# Nanobody substitutions against a bacterial antibiotic biosynthesis monooxygenase

The target is a bacterial antibiotic biosynthesis monooxygenase.

Target sequence: MSVFMISYQVADEGVAEVVEAIEKAFAAVDAQRPDGIRYAYLRRAGGTEFVALLELADGVENPLPGLAEARRLQATVARWAVGPAPAPQPFDVLGDYRMRG

Starting nanobody, numbered sequentially along the chain: QVQLQESGGGLVQPGGSLRLSCAASGFTDNVFRMSWVRQAPGEGREWVSSILLAGGKPYYDDSVKGRFTIARDNVKNTLYLLMDSLKSDDTAVYYCTTIFVVDDTDIVEIVWGQGTQVTVSS

Backbone model:
């Protein structure tokens, strides 16, 4: 199991567009039901900071680049993100308990 | 074709001030922000500041807040970085950059200027 995190801040003016792109990407993921991943996208409550988490089962290639809606989300983030360029960072899981189910 | 050219660097004593300029040409509607990024010898690139082209809202790294000001002159199509209270830690090559999405492809591209040297030394 590999867990990757991306975090970034979005300019106020782009928040609605980024949120819409996230919603469309998750509708596509929900429809495609790709195997071997867990995926969550978070926004700081009332804020402009976003975190995406992706867990890949061993031997699973990341399926998201194959979804047009996920590529559109990445482009939308590139337009509106401020600060350092967002990049996936690997994480070790130290524990989890029933996160959303 | 987007092109960026920096100027205004130089040698200054600690506590001094400089104004960097970035002349920009070839912008299209798919360019949304401009940034300053710096690189000290032997180190990675460090983001300094960005400004949104629409509305002019500025953003700063914590290390430069209160000392640096980013501004844009829309008539001259020039980005500025006003640097006050300079410290030896600010010594670096300063680059002007922009990020744009190539129309109809969702491909993200980054354009860099050539850089201008800032040296803060007594």
């Amino acid at each position: 199991m590999s867990v990757f995190m991306i975090s970034y801040q979005v300019a106020d003016e782009g928040v609605a567009e980024v949120v819409e792109a996230i919603e469309k990407a998750f509708a596509a993921v929900d429809a495609q039901r790709p195997d071997g991943i867990r995926y969550a996208y978070l926004r700081r409550a009332g804020g402009t900071e976003f975190v995406a988490l992706l867990e890949l089962a061993d031997g699973v290639e990341n399926p998201l680049p194959g979804l047009a809606e996920a590529r559109r989300l990445q482009a939308t983030v590139a337009r509106w993100a401020v600060g350092p360029a967002p990049a996936p960072q690997p994480f070790d899981v130290l524990g989890d308990y029933r996160m959303r189910g | 074709q987007v092109q960026l050219q920096e100027s205004g660097g130089g040698l200054v004593q600690p506590g001094g001030s400089l104004r960097l300029s970035c002349a920009a040409s070839g912008f299209t509607d798919n360019v949304f922000r401009m940034s300053w990024v710096r690189q000290a010898p032997g180190e990675g690139r460090e983001w300094v500041s960005s400004i949104l082209l629409a509305g002019g809202k500025p953003y700063y790294d914590d290390s430069v807040k209160g000392r640096f000001t980013i501004a844009r002159d829309n008539v001259k199509n020039t980005l500025y970085l006003l640097m006050d209270s300079l410290k030896s830690d600010d010594t670096a090559v300063y680059y002007c950059t922009t990020i744009f999405v190539v129309d109809d492809t969702d491909i993200v591209e980054i354009v860099w200027g050539q850089g201008t040297q800032v040296t803060v030394s007594s």

All structures and outcomes here are computed predictions, with no experimental check.

## CDR2 beside target A11 and V82

Round 1. After Y59->W, the binder is predicted to bind more loosely. In the starting design, Y59 of CDR2 rests against the target's A11 and V82. With tryptophan there, the model cannot place the binder reliably, so there are no new contacts to compare. The double ring may be too broad for this spot.

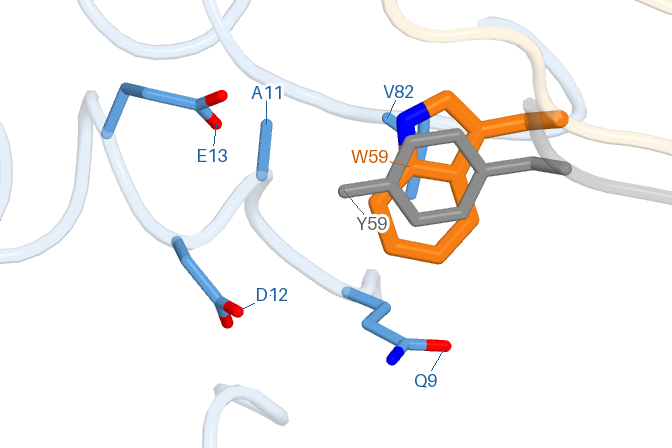
Y59->W near target A11, E13 and V82, with the old side chain gray, the new one orange and target residues blue. Here and below, any dashes link polar atoms that lie close in one sampled model; the description keeps to bonds found in a majority of the models.

Round 2. Consider Y59->M, which tends to worsen predicted binding. Again, no dependable complex emerges. Methionine is hydrophobic but flexible, which suggests that the surface at target A11 and V82 favors the flat tyrosine ring over simple greasiness. The starting design remains the running best.

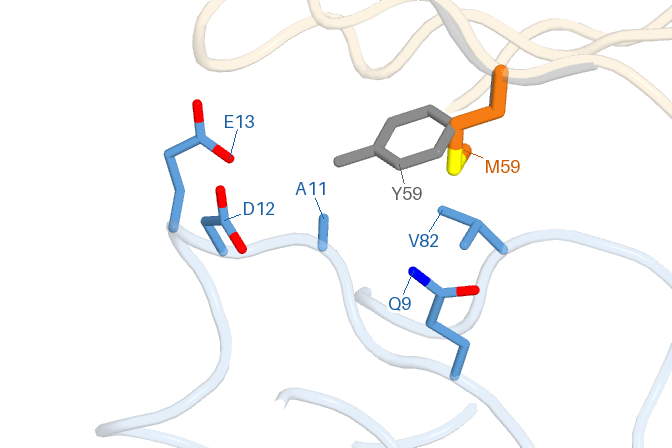
Y59->M laid onto the earlier pose, beside target A11, E13 and V82.

## CDR1 and CDR3 along the target helix

Round 3. When F32->D is modeled, the complex is about as stable as before. F32 in the binder's CDR1 lies against R79 on a target helix. Aspartate keeps that contact and adds a salt bridge to it, while binder D106 loses touch with target A75. The charge pair may only just repay the cost of taking both groups away from water. The substitution is not kept.

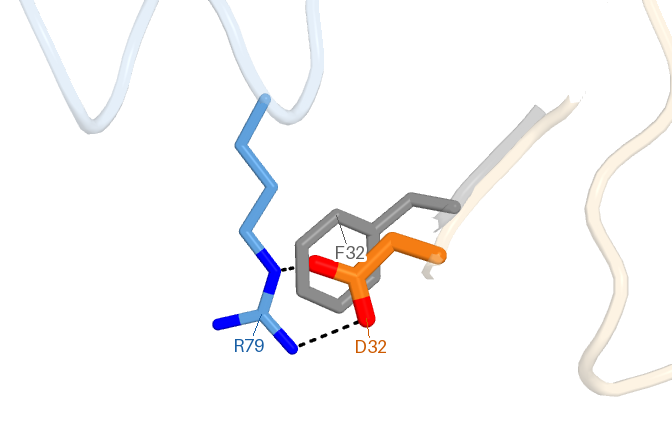
F32->D next to target R79.

Round 4. The model suggests that F32->L leaves affinity for the target much higher than before. Where phenylalanine meets only R79, leucine lies against target A75, A78 and R79. Binder R33, L52 and A54 gain contacts with target A78, W80 and R79 respectively, although binder D106 and V108 give up theirs with target A75 and A78. The smaller, branched side chain probably fits the alanine-lined face of the helix better and lets neighboring residues settle in. This variant becomes the running best.

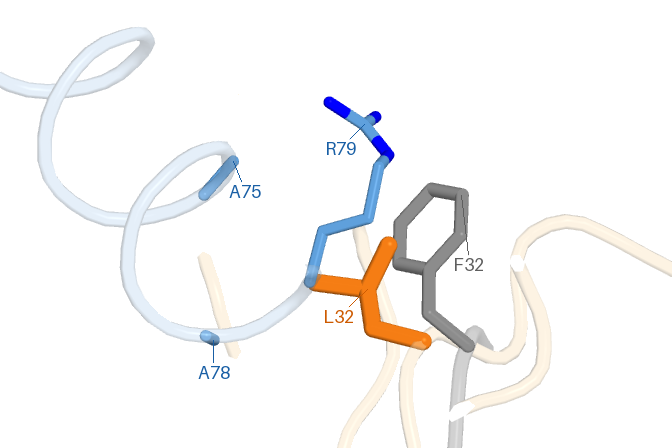
F32->L with target A75, A78 and R79, the old binder superimposed on the new pose.

Round 5. D106->E yields a binder that is expected to grip the target about as firmly as the running best. In CDR3, D106 leans on target R72 and forms a salt bridge with it, and glutamate does the same. The extra methylene seems to add nothing when the charge is already within reach. D106 stays.

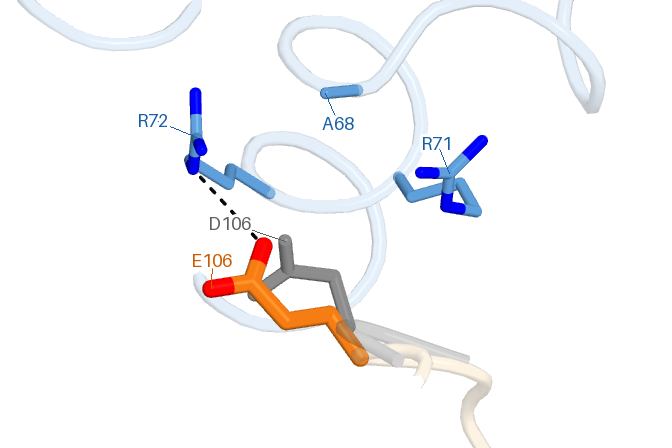
D106->E beside target A68, R71 and R72.

Round 6. After R33->Q, the binder is predicted to bind tighter. R33 in CDR1 touches target A78 and hydrogen-bonds to the target backbone at A78, A81 and G83, where the helix runs into a loop. Glutamine retains the bonds to A78 and A81. Binder D106 now reaches target R71 and binder V108 regains target A78, while binder L32 leaves target A75 and binder T105 loses a backbone hydrogen bond with target R71.

A shorter, neutral amide may satisfy the target backbone without the cost of partly burying a charge. Q33 joins L32 in the running best.

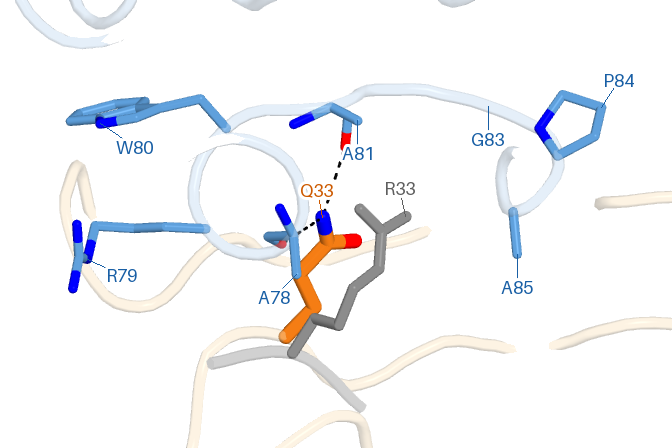
R33->Q with target A78, R79, W80, A81 and G83.

Round 7. Consider Q33->L, which sharply worsens binding in the model. Leucine touches target W80 and V82, but its side chain cannot make glutamine's hydrogen bonds to the backbone of A78 and A81. Binder I99 and V101 gain contacts with target A78 and A75, while binder A54 comes away from target R79 and W80. The new nonpolar contacts apparently cannot make up for the lost polar anchor. Q33 is retained.

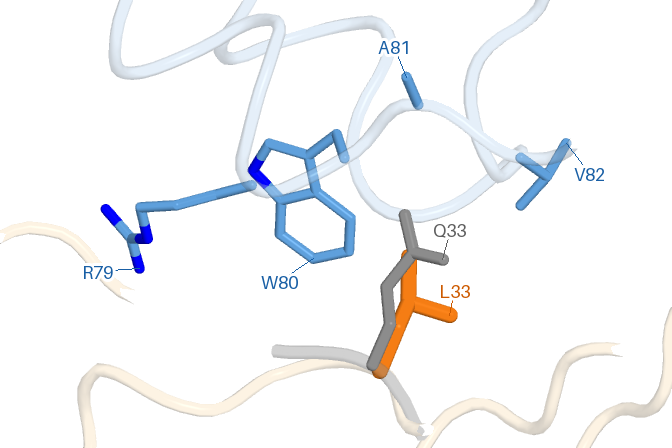
Q33->L with target R79, W80, A81 and V82, the old binder superimposed on the new pose.

## The helix from target R71 to W80

Round 8. When A54->Y is modeled, the complex is strongly destabilized. The methyl group of A54 in CDR2 sits against target R79 and W80. Tyrosine, for all its size, only grazes R79, and the binder's framework residue W47 loses contact with target V82. The ring probably has no room where the methyl fits. The running best keeps A54.

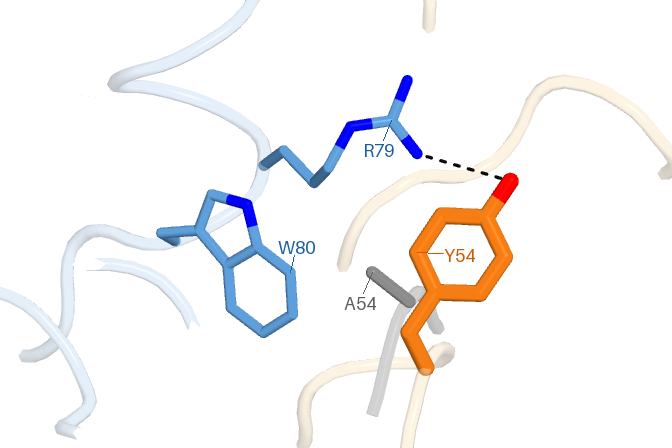
A54->Y beside target R79 and W80.

Round 9. The model suggests that A54->V leaves affinity lower than before. Valine meets target R79 and W80 just as alanine does, so the contacts do not explain the drop. Taken with the larger loss for tyrosine, the result hints at a tight space in which the penalty grows with side-chain size. Valine is set aside.

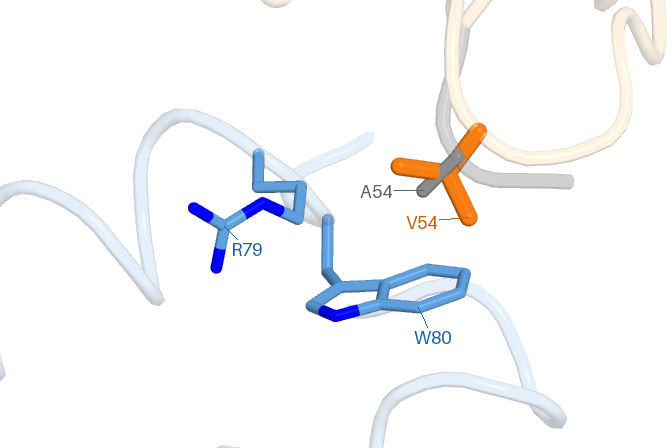
A54->V beside target R79 and W80.

Round 10. Q33->Y yields a binder that is predicted to grip the target far less firmly than the running best. The variant has no trustworthy placement on the target. Tyrosine can donate a hydrogen bond, but from the tip of a rigid, bulky ring that probably cannot approach the backbone of target A78 and A81 as glutamine does. Q33 stays.

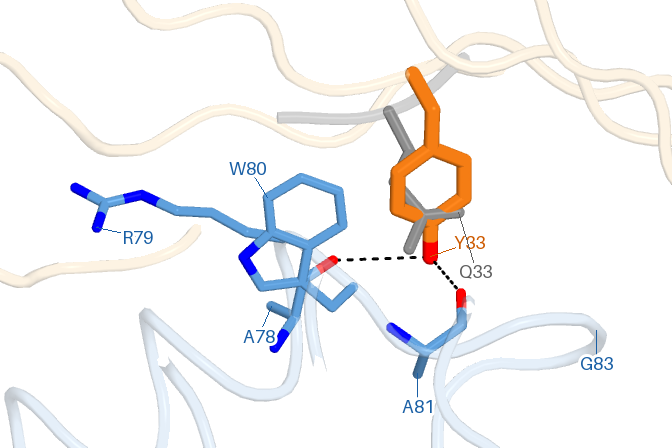
Q33->Y near target A78, W80, A81 and G83.

Round 11. After D106->E, now in the design carrying Q33, the binder is expected to bind much as before. Glutamate preserves the contact and salt bridge with target R72 but lacks aspartate's contact with target R71. As in round 5, either acid serves, and the R71 contact seems to matter little. The running best is unchanged.

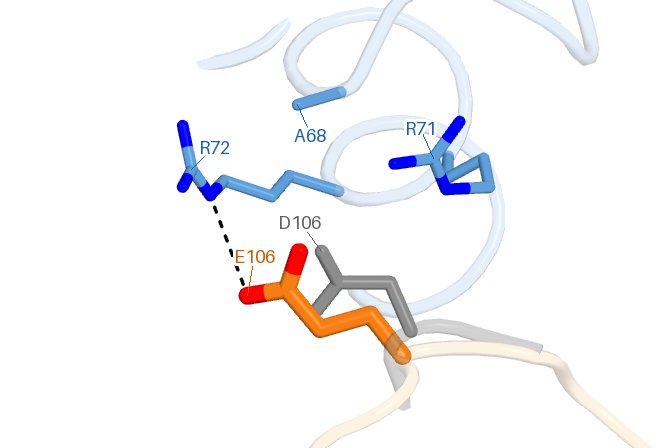
D106->E in the Q33 design, with target A68, R71 and R72.

## CDR2 between target A11 and W80

Round 12. Consider L52->R, which greatly weakens predicted binding. L52 in CDR2 nestles against target W80 and V82. Arginine keeps W80, loses V82 and hydrogen-bonds to the backbone of target R79. Target D12 gains a salt bridge from binder K57 and a hydrogen bond to its backbone from binder Y59. However, binder A54 parts from target R79 and W80, and the salt bridge from binder D106 to target R72 breaks. A long, charged side chain on this nonpolar patch seems to shift the binder at a cost the new polar bonds do not cover. L52 is kept.

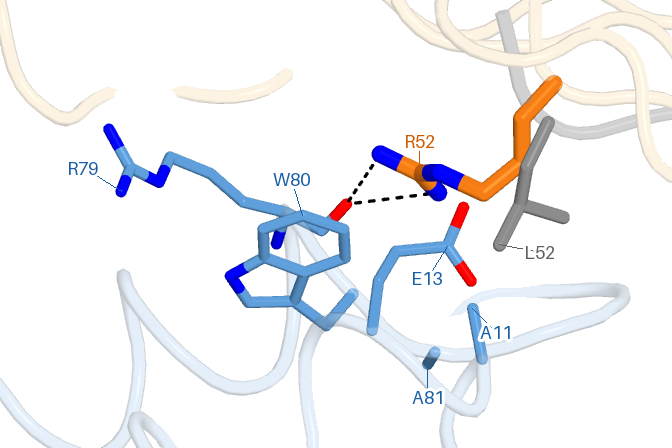
L52->R with target R79, W80 and A81, the old binder superimposed on the new pose.

Round 13. When Y59->I is modeled, the complex is much less stable. In the running best, Y59 covers target A11 and V82 and also hydrogen-bonds to target E13. Isoleucine reaches only V82, and binder W47 loses its own contact with that residue. With tryptophan and methionine also faring worse, the site appears to favor tyrosine's combination of ring shape, reach and hydroxyl. Y59 remains.

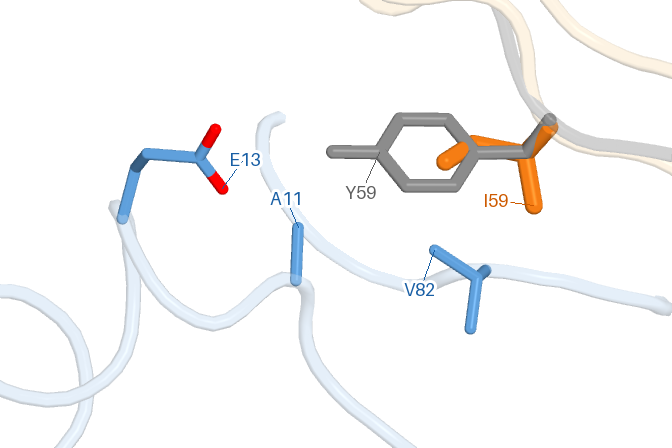
Y59->I among target A11, E13 and V82.

Round 14. The model suggests that L52->V leaves affinity far lower than before. The shorter valine still touches target W80 but not V82, which also loses binder W47. Binder L32 slips off target A78, and binder Q33 trades its hydrogen bond to the A78 backbone for one to the R79 backbone. Binder K57 pairs with target D12 and touches E13. Both replacements for L52 lose V82, so leucine's ability to span this patch may help keep the binder aligned. The running best stands.

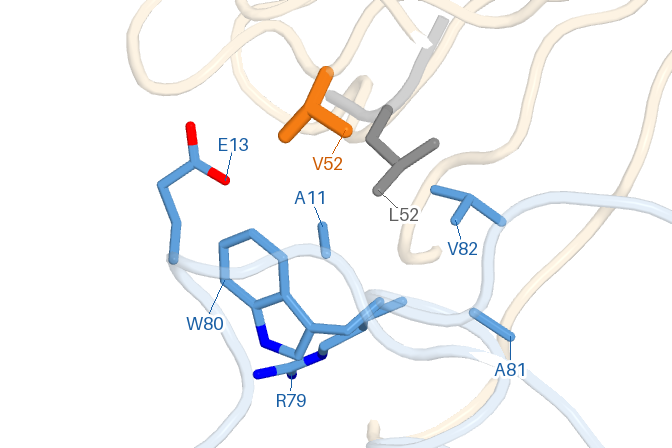
L52->V near target E13, R79, W80 and V82.

## CDR1 and CDR3 around target A78

Round 15. L32->F yields a binder that is predicted to hold the target much less firmly than the running best. This restores the starting residue, which now lies against target R79 and W80 in place of leucine's A78 and R79. Binder Q33 again moves a hydrogen bond from the target backbone at A78 to R79. Binder L52 exchanges target W80 for A11, binder W47 loses target V82, and binder K57 forms a salt bridge with target D12. The result mirrors round 4 and supports the idea that leucine's fit at A78 positions the surrounding residues. L32 stays.

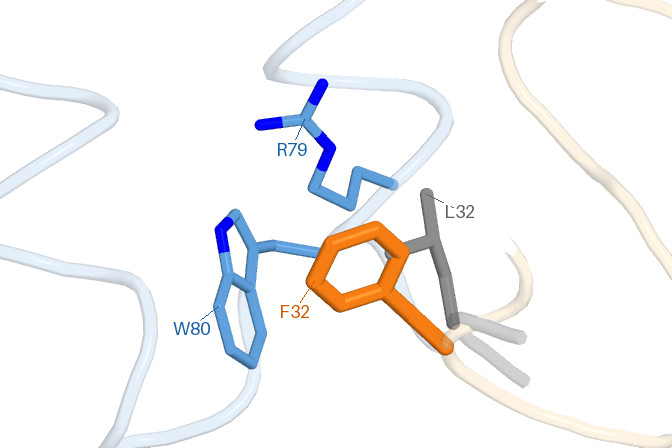
L32->F with target R79 and W80, the old binder superimposed on the new pose.

Round 16. After Q33->D, the binder is expected to bind far more loosely. The model settles on no reliable arrangement of the complex. Aspartate is shorter than glutamine and has no hydrogen to donate, and its negative charge would probably face the backbone carbonyls of target A78 and A81. All the variants at this position are consistent with a need for a flexible hydrogen-bond donor. Q33 is retained.

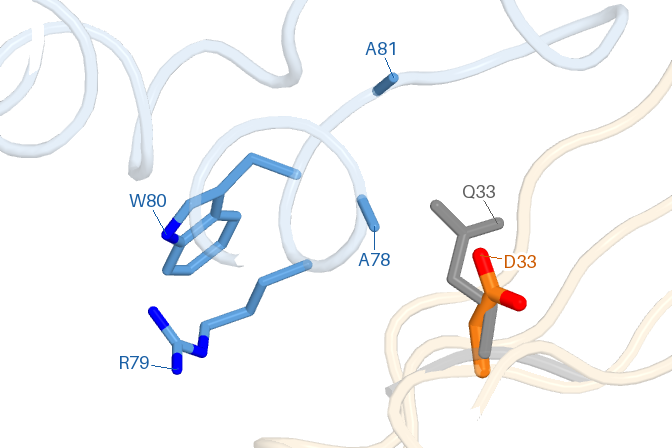
Q33->D laid onto the earlier pose, beside target A78, R79, W80 and A81.

Round 17. Consider I99->D, which severely worsens computed binding. I99 in CDR3 only brushes target A78, and the aspartate variant cannot be placed with any certainty. So faint a contact does not explain so large a loss. A charge may be costly in these nonpolar surroundings, or isoleucine may support the shape of the binder's own loop. The running best keeps I99.

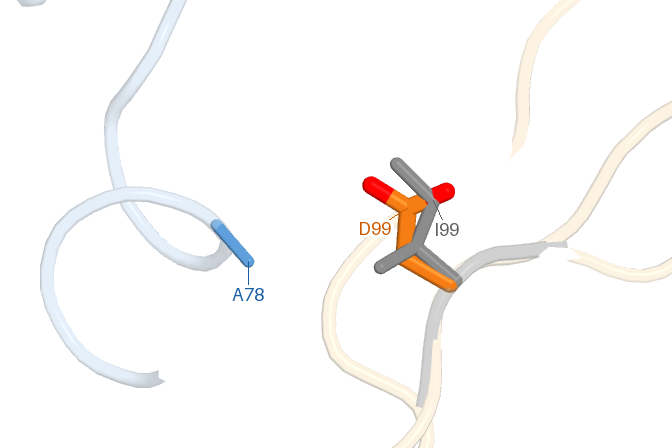
I99->D laid onto the earlier pose, next to target A78.

## CDR2 facing target E13 and W80

Round 18. When G55->N is modeled, the complex is stabilized. With no side chain, G55 in CDR2 makes only glancing contact with target E13 and W80. Asparagine hydrogen-bonds to E13 and rests against W80, with no contact lost elsewhere. Its small amide appears to fill unused space and offer the glutamate a partner without displacing its neighbors. N55 enters the running best.

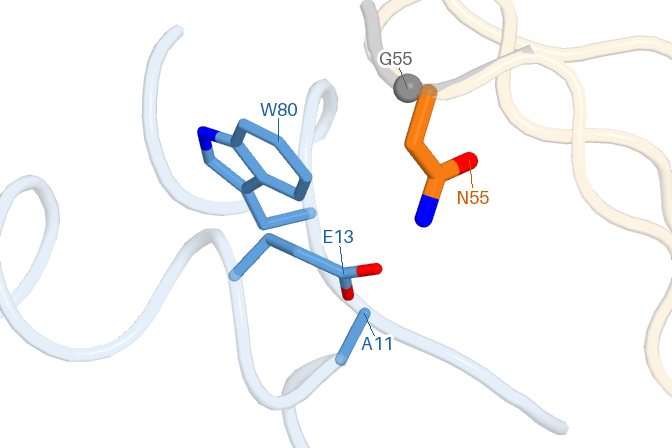
G55->N with target A11, E13 and W80.

## The whole interface

The best design overall carries F32->L, R33->Q and G55->N, and is predicted to bind far better than the starting nanobody.

Final sequence: QVQLQESGGGLVQPGGSLRLSCAASGFTDNVLQMSWVRQAPGEGREWVSSILLANGKPYYDDSVKGRFTIARDNVKNTLYLLMDSLKSDDTAVYYCTTIFVVDDTDIVEIVWGQGTQVTVSS

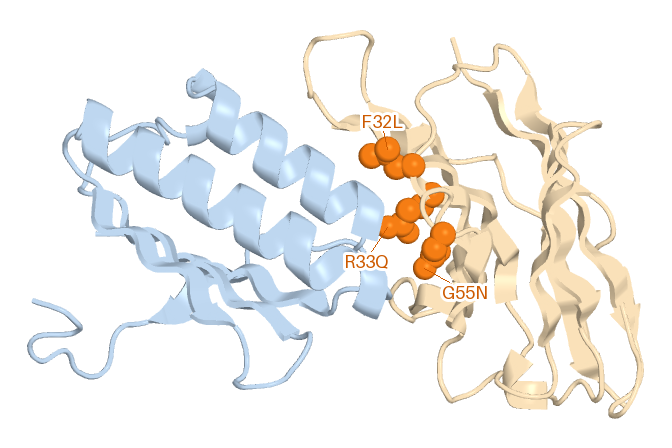
The whole final complex, with the target pale blue, the binder pale orange and the side chains that differ from the start as orange spheres.

The predictions favor a binder seated where the target's helix ends and its loop begins, from A78 to V82. In CDR1, they prefer leucine at 32, lying against target A78 and R79, and a neutral, flexible hydrogen-bond donor at 33, where glutamine engages the target backbone at A78 and A81.

In CDR2, they favor a close fit around target W80: leucine at 52, a small alanine at 54, and asparagine at 55, which also bonds to target E13. Tyrosine is preferred at 59, over target A11 and V82. In CDR3, isoleucine is favored over aspartate at 99, and either acid at 106 pairs with target R72. The modeled interface also includes binder W47 against target V82, G83 and P84, binder K57 in a salt bridge with target E13, and binder V108 against target A75 and A78, though no round varies these positions.

The predictions argue against phenylalanine at binder position 32, against leucine, tyrosine or aspartate at 33, against a shorter or positively charged side chain at 52, and against added bulk at 54. A new salt bridge is not enough by itself to improve predicted binding. The favored additions are those that preserve the fit around target A78, R79 and W80.